We start with a 64-residue, three-helix minibinder resting against a largely helical surface of its target, a winged helix-turn-helix transcriptional regulator from Actinomycetes, or possibly one domain of it. Every structure and change in binding here is a computational prediction; none has been observed experimentally.

The target's sequence: MAPTGRLRVIGLSSSMLTTRLRTLVDNGILTKRVYQERPVRHEYVLTDFGRSLRPILVAMAAWRNEQLAPSERAMVLVDTDTGREVEPVTVDPVTGLSVSDPRFAFRSGPAAGEQMRARYADPGRPA

The starting design: MTVEELAKIIRETLRLLVKSSEGTITKKEGEELDNKLAALMDAYDDIDNLPNLFKAFRKVMKEM

A model of the two together, with the target as the first chain:
Amino acid sequence: MAPTGRLRVIGLSSSMLTTRLRTLVDNGILTKRVYQERPVRHEYVLTDFGRSLRPILVAMAAWRNEQLAPSERAMVLVDTDTGREVEPVTVDPVTGLSVSDPRFAFRSGPAAGEQMRARYADPGRPA
Amino acid sequence: MTVEELAKIIRETLRLLVKSSEGTITKKEGEELDNKLAALMDAYDDIDNLPNLFKAFRKVMKEM
């Protein structure tokens, strides 16, 4: 229930917590941010990188559940405020469409090497 | 949990996800898959395991 994410910290001593937080900062998962100047006080906030893994895990669990009838699902994602089961989707926020929509396709990015550029030099017609 | 222990869980989860998608997964293997998915979610939520979980995903992805 922490404001900086869902990290479980209950049961840790002050020194254990400090060591764990430093490790998370050193690994780029958290960053330390000043939220008060007088006196200077800090909070720990998930970086974009630190937030990035959970959606991958959620997508894996969702893919498993899509292969099951609702009565066969052992674990489900829920909105904890309402108890409603959530069907997670990845969307393009500009269009509101699922990225599974066939209007979306991969193309070479700015860092594409010769092989990747050749792959997308003449993209095929959408399926 | 260590990086290697988490990496083993990730590898087995991926293997079992393939079997699930192919319809070849047994009931026991399905329970194992669901437990491993839950364990990965628990590791993400655990300050003690989160850094090693990131390292384990990097390790497994480099092997692929």

The binder's first helix lies against target Met60, Trp63, Arg64 and Gln67. Its second runs along the same target helix, from Arg64 back to Gly50. A loop then passes target Arg20, and the third helix covers a mostly nonpolar patch that includes target Leu24, Ile29, Phe49 and Leu53. This is the working design until a mutant outranks it.

We begin with F54Y. Binder Phe54 packs against target Ile29, Phe49, Gly50 and Leu53. The mutant ranks worse. It has no reliable pose to inspect, but an added hydroxyl may be hard to accommodate among such nonpolar neighbours.

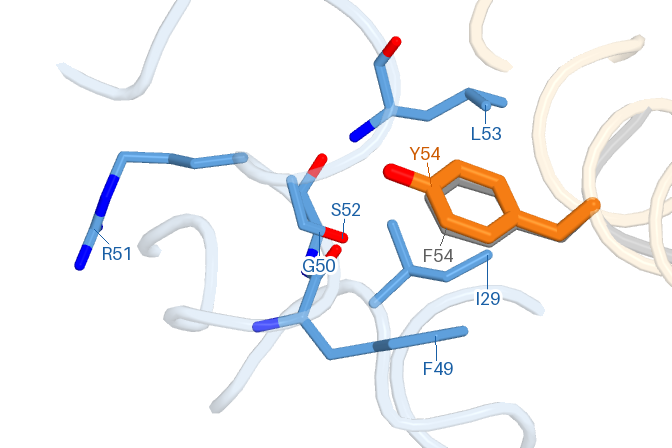
F54Y laid onto the earlier design's pose, with the old side chain gray, the new one orange, and target residues including Ile29, Phe49 and Leu53 blue. Here and below, any dashes link polar atoms that lie close in one sampled model; a bond that most other predictions lack is treated as absent in the text.

F54I replaces the same ring with a branched aliphatic side chain, and ranks far worse. Again the placement is uncertain. Isoleucine is thoroughly hydrophobic, which suggests that the site cares about shape too.

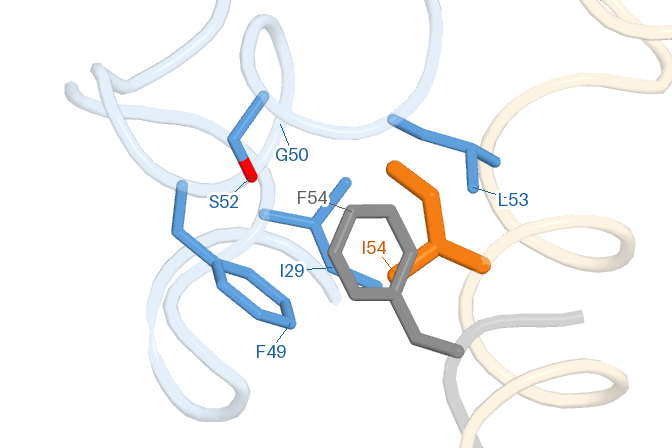
F54I beside target Ile29, Phe49, Gly50 and Leu53.

M41F/D42Q changes the second helix, where binder Met41 touches target Arg54 and Leu57, and Asp42 has no lasting partner. This pair ranks better and becomes the working design. Phe41 lies against target Leu57, Val58, Ala61 and Met75, while Gln42 stays free. Binder Leu40 gains target Leu57, and binder Asp45 loses a backbone hydrogen bond to target Arg8. The ring plausibly covers this nonpolar surface more fully, though the two edits cannot be separated.

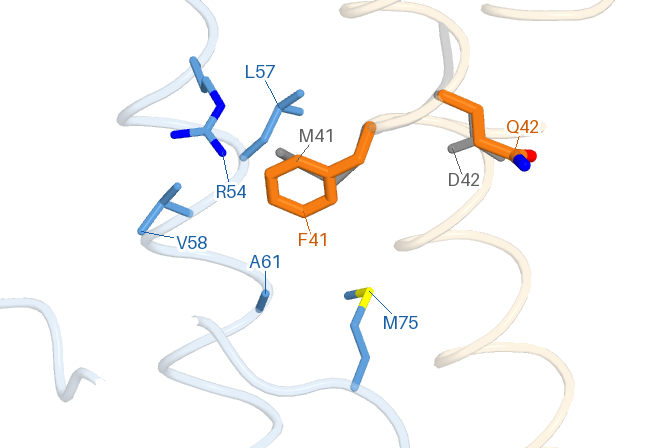
M41F/D42Q with target Arg54, Leu57, Val58, Ala61 and Met75.

In T13Q/S21T, binder Thr13 starts out against target Met60, while Ser21 touches target Trp63 and makes a backbone hydrogen bond to Gln67. The result ranks far worse. Gln13 only grazes Met60, and Thr21 touches both its partners without the hydrogen bond. Binder Phe57 picks up Met60, but binder Leu37 leaves target Ala61. Either edit could be unsettling the first helix.

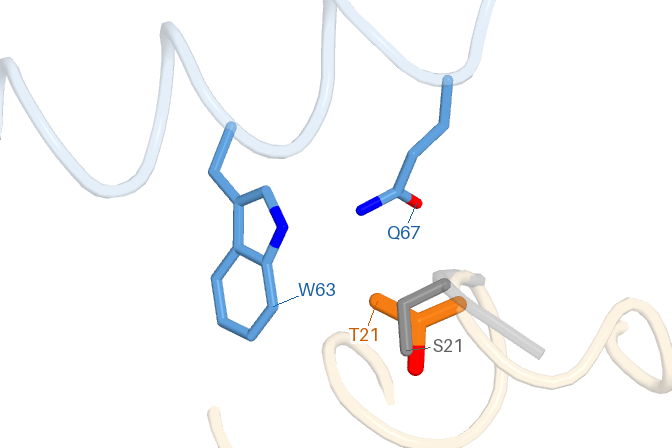
S21T next to target Trp63 and Gln67.

R58K swaps one positive side chain for another where binder Arg58 leans on target Phe49. It ranks better, so Lys58 is carried forward. The lysine makes no steady contact with the target, and the contacts do not explain the gain.

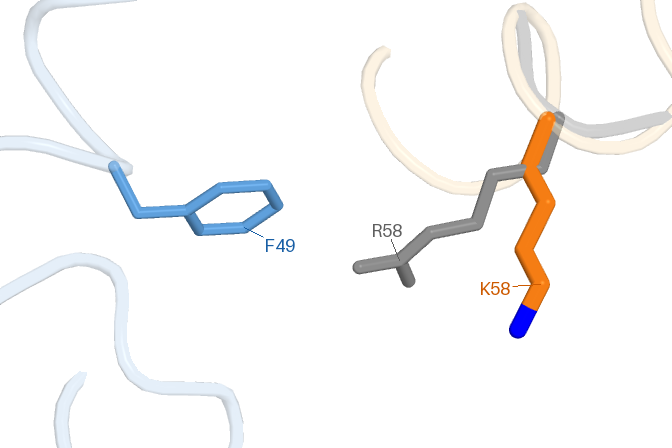
R58K near target Phe49.

I10V shortens binder Ile10, which has no regular contact with the target. The ranking is essentially unchanged, and we keep the isoleucine. Val10 also stays clear of the target, so the lost methyl group probably matters little. Elsewhere, binder Asp45 forms a backbone hydrogen bond with target Met1.

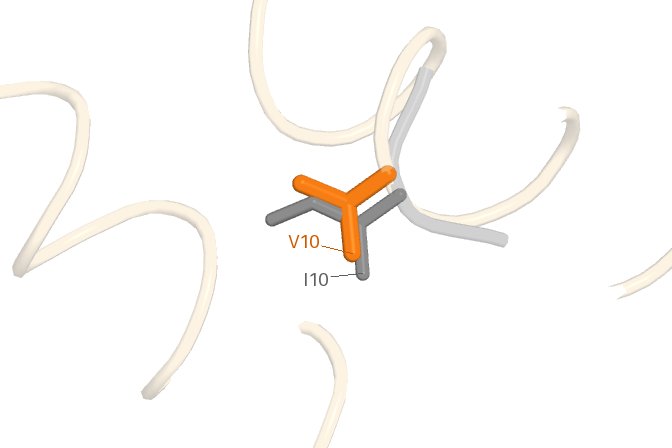
I10V, with no target residue close enough to draw.

F41M/D45E/F54A edits binder Phe41, on the patch around target Val58; Asp45, which brushes target Met1; and Phe54, in its site by target Ile29. Together they rank far worse. Met41 retains only target Leu57, and Ala54 only Phe49. Binder Leu50 and Pro51 lose target Leu24 and Thr23, respectively. Glu45 makes a salt bridge to target Arg54 and binder Lys58 reaches Phe49, but these apparently cannot offset the loss of both rings.

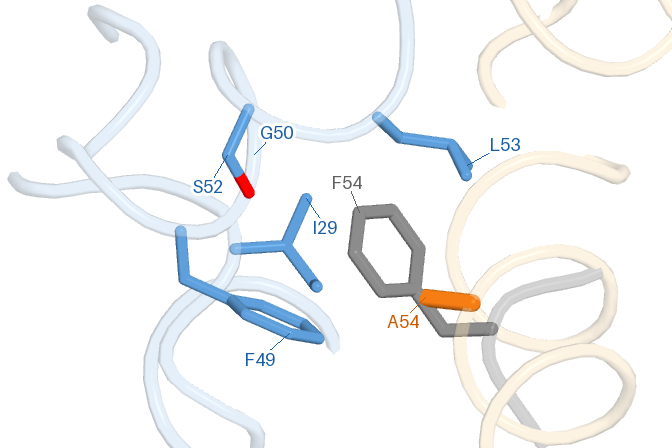
F54A with target Ile29, Phe49, Gly50 and Leu53.

F54W puts a larger ring in place of binder Phe54, against target Ile29, Phe49, Gly50 and Leu53. This one ranks far worse. Trp54 keeps all those partners, and binder Ile47 gains target Leu7. However, binder Tyr44 loses its hydrogen bond to the target Gly50 backbone, binder Asp48 its packing on target Arg20, and binder Pro51 its contact with target Thr23. The indole seems to fit at its neighbours' expense.

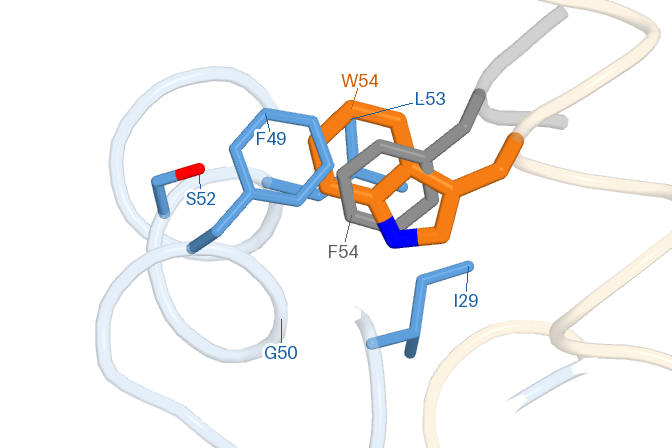
F54W among target Ile29, Phe49, Gly50 and Leu53.

With L17Y we return to the first helix, where binder Leu17 nestles against target Met60, Trp63 and Arg64. The mutant ranks far worse. Tyr17 keeps that packing and even hydrogen-bonds to the Met60 backbone. Yet binder Thr13 loses Met60, Ser21 loses Trp63, and Ser20 no longer hydrogen-bonds to Arg64. The longer side chain probably props the helix away from the target.

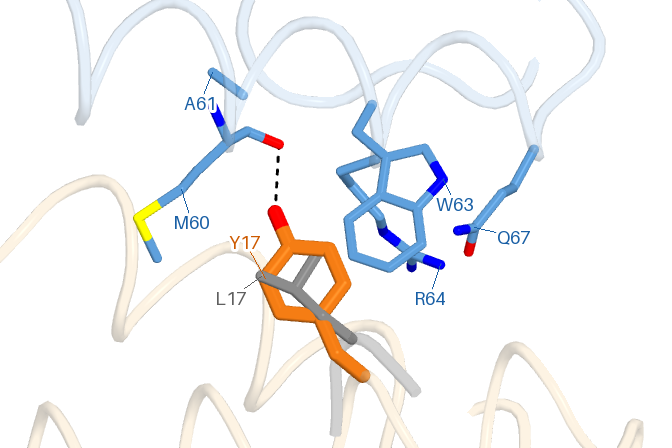
L17Y with target Met60, Trp63, Arg64 and Gln67.

F54L tries leucine for the binder ring that spans target Ile29, Phe49, Gly50 and Leu53. Far worse is how it ranks. Leu54 reaches only Phe49 and Leu53, and binder Thr13, Leu37 and Leu50 lose target Met60, Ala61 and Leu24, respectively. With larger and smaller replacements both faring poorly, phenylalanine appears closely matched to this site.

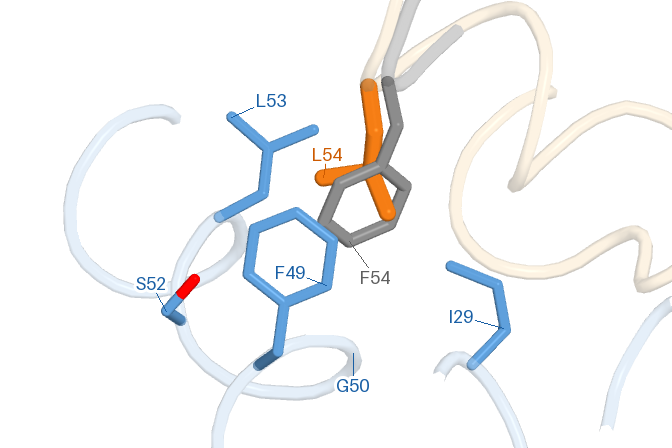
F54L beside target Ile29, Phe49, Gly50 and Leu53.

S21N/F41W/L50V touches every helix of the binder. Beforehand, Ser21 meets target Trp63 and Gln67, Phe41 covers target Leu57, Val58, Ala61 and Met75, and Leu50 sits on target Leu24 and Ile29. The combination ranks worse. Asn21 lacks the Gln67 hydrogen bond, Trp41 trades Ala61 and Met75 for target Arg54, and Val50 loses Leu24. Smaller shifts occur around them, including binder Leu40 leaving target Leu57. Each edited site gives something up, so any could be responsible.

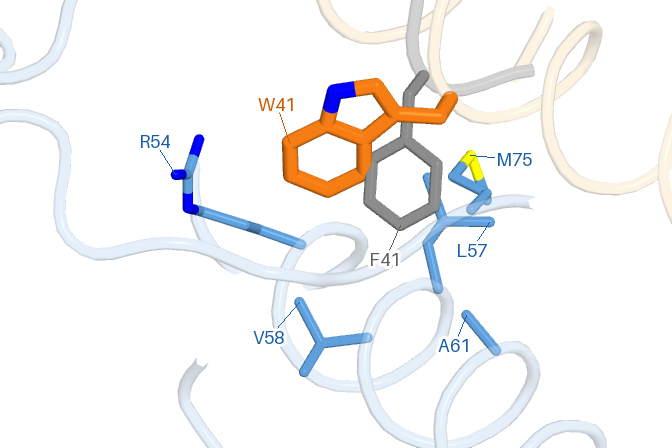
F41W against target Arg54, Leu57, Val58, Ala61 and Met75.

Next is G30W/D34M/A38V. Binder Gly30 makes a backbone hydrogen bond to target Arg64, Asp34 forms a salt bridge with that arginine and touches target Ala74, and Ala38 skims target Met75. These edits rank far worse, with no dependable pose. Crowding the arginine while removing its charge partner is a plausible cause, though no edit is isolated.

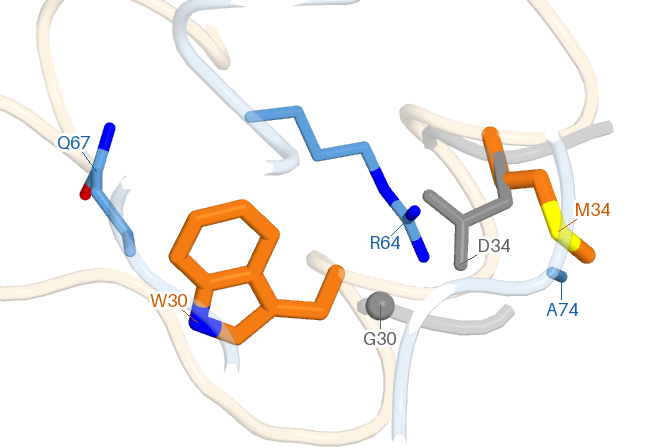
G30W and D34M near target Arg64, Gln67 and Ala74.

P51G removes the ring of binder Pro51, which rests on target Thr23 and Leu24. The mutant ranks better and takes over as the working design. Gly51 makes only glancing contact with target Leu24 and Ile29, so added packing is not the explanation. Perhaps removing proline's backbone constraint lets the third helix settle more comfortably.

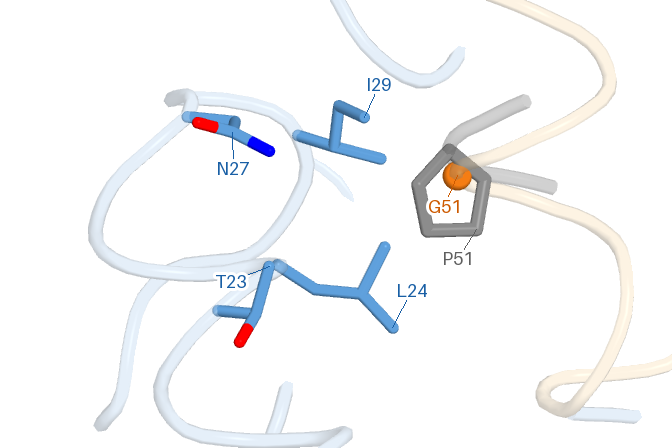
P51G with target Thr23, Leu24, Asn27 and Ile29.

Y44W/F54N alters neighbouring aromatics. Binder Tyr44 hydrogen-bonds to the target Gly50 backbone and packs on target Leu53, Arg54 and Leu57, while Phe54 fills its nonpolar site. The pair ranks far worse, and its pose is uncertain. Tryptophan lacks the tyrosine hydroxyl, and asparagine is small and polar. Since other Phe54 replacements suffice to hurt, we learn little about Trp44 itself.

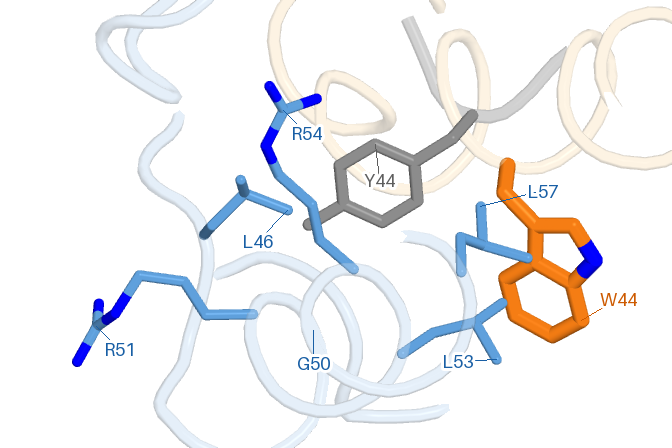
Y44W laid onto the earlier design's pose, near target Gly50, Leu53, Arg54 and Leu57.

In S21F/L33V/A38S, the binder's original residues are Ser21 by target Trp63 and Gln67, Leu33 on target Arg64, and Ala38 at the edge of target Met75. This mutant ranks worse. Val33 and Ser38 keep similar contacts, while Phe21 touches Trp63 without bonding to Gln67. That hydrogen bond disappears with every Ser21 replacement tried, which hints at its value, although other edits are always present.

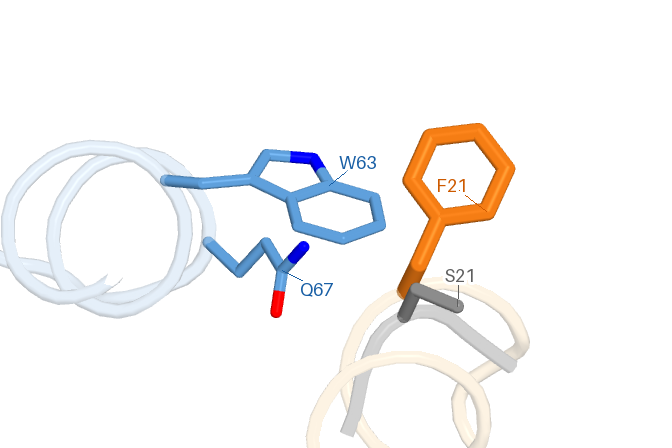
S21F beside target Trp63 and Gln67.

A38L/D46N/G51L changes lightly engaged binder residues: Ala38 grazes target Met75, Asp46 has no steady partner, and Gly51 brushes target Leu24 and Ile29. The mutant ranks better, and all three edits are kept. Leu38 still only grazes Met75 and Asn46 remains free, but Leu51 packs against target Asn27. That contact may help, as may leucine's preference for helices, but the credit belongs to the set.

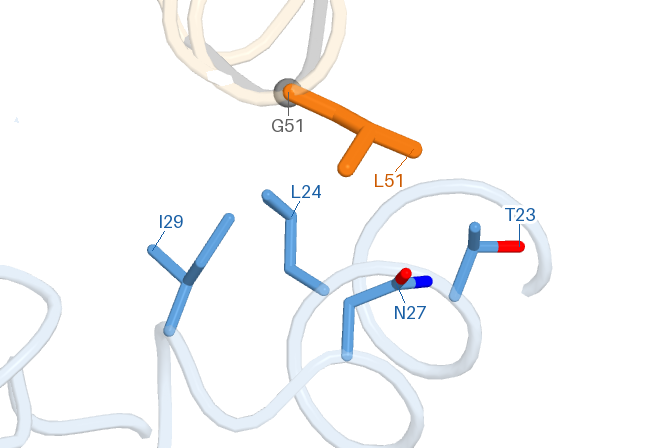
G51L with target Thr23, Leu24, Asn27 and Ile29.

That mutant is the best design overall. It carries A38L/M41F/D42Q/D46N/P51L/R58K, ranks far better than the start, and has a confidently predicted interface.

Its sequence: MTVEELAKIIRETLRLLVKSSEGTITKKEGEELDNKLLALFQAYDNIDNLLNLFKAFKKVMKEM

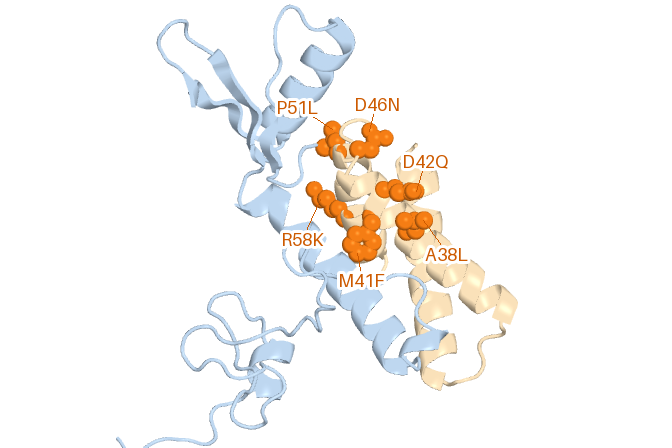
The whole final complex, with the target pale blue, the binder pale orange, and side chains that differ from the start as orange spheres.

So what does this target want from a binder? The predictions favor nonpolar side chains of well-matched size along its helix from Gly50 to Gln67. The clearest case is binder Phe54, against target Ile29, Phe49, Gly50 and Leu53, where every replacement tried ranks lower. Binder position 17 prefers leucine to tyrosine against target Met60, Trp63 and Arg64. At binder position 41, phenylalanine covers target Leu57, Val58, Ala61 and Met75, though its support comes from combined edits. Binder Leu37, Leu40, Leu50, Leu53 and Phe57 complete the nonpolar face.

Around that face, the favored designs keep their polar links: binder Tyr44 to the target Gly50 backbone, binder Gly30 and Asp34 to target Arg64, binder Ser20 and Ser21 toward target Gln67, and binder Asp48 to target Arg20. None of these is tested alone. The edges offer more freedom, with glycine or leucine appearing in place of binder Pro51 in better-ranked designs, and lysine preferred to arginine at binder position 58. The predictions argue against resizing Phe54 or making it polar, against crowding target Arg64 while removing its salt bridge, and against extra bulk that gains a local contact while pulling its neighbours off the target.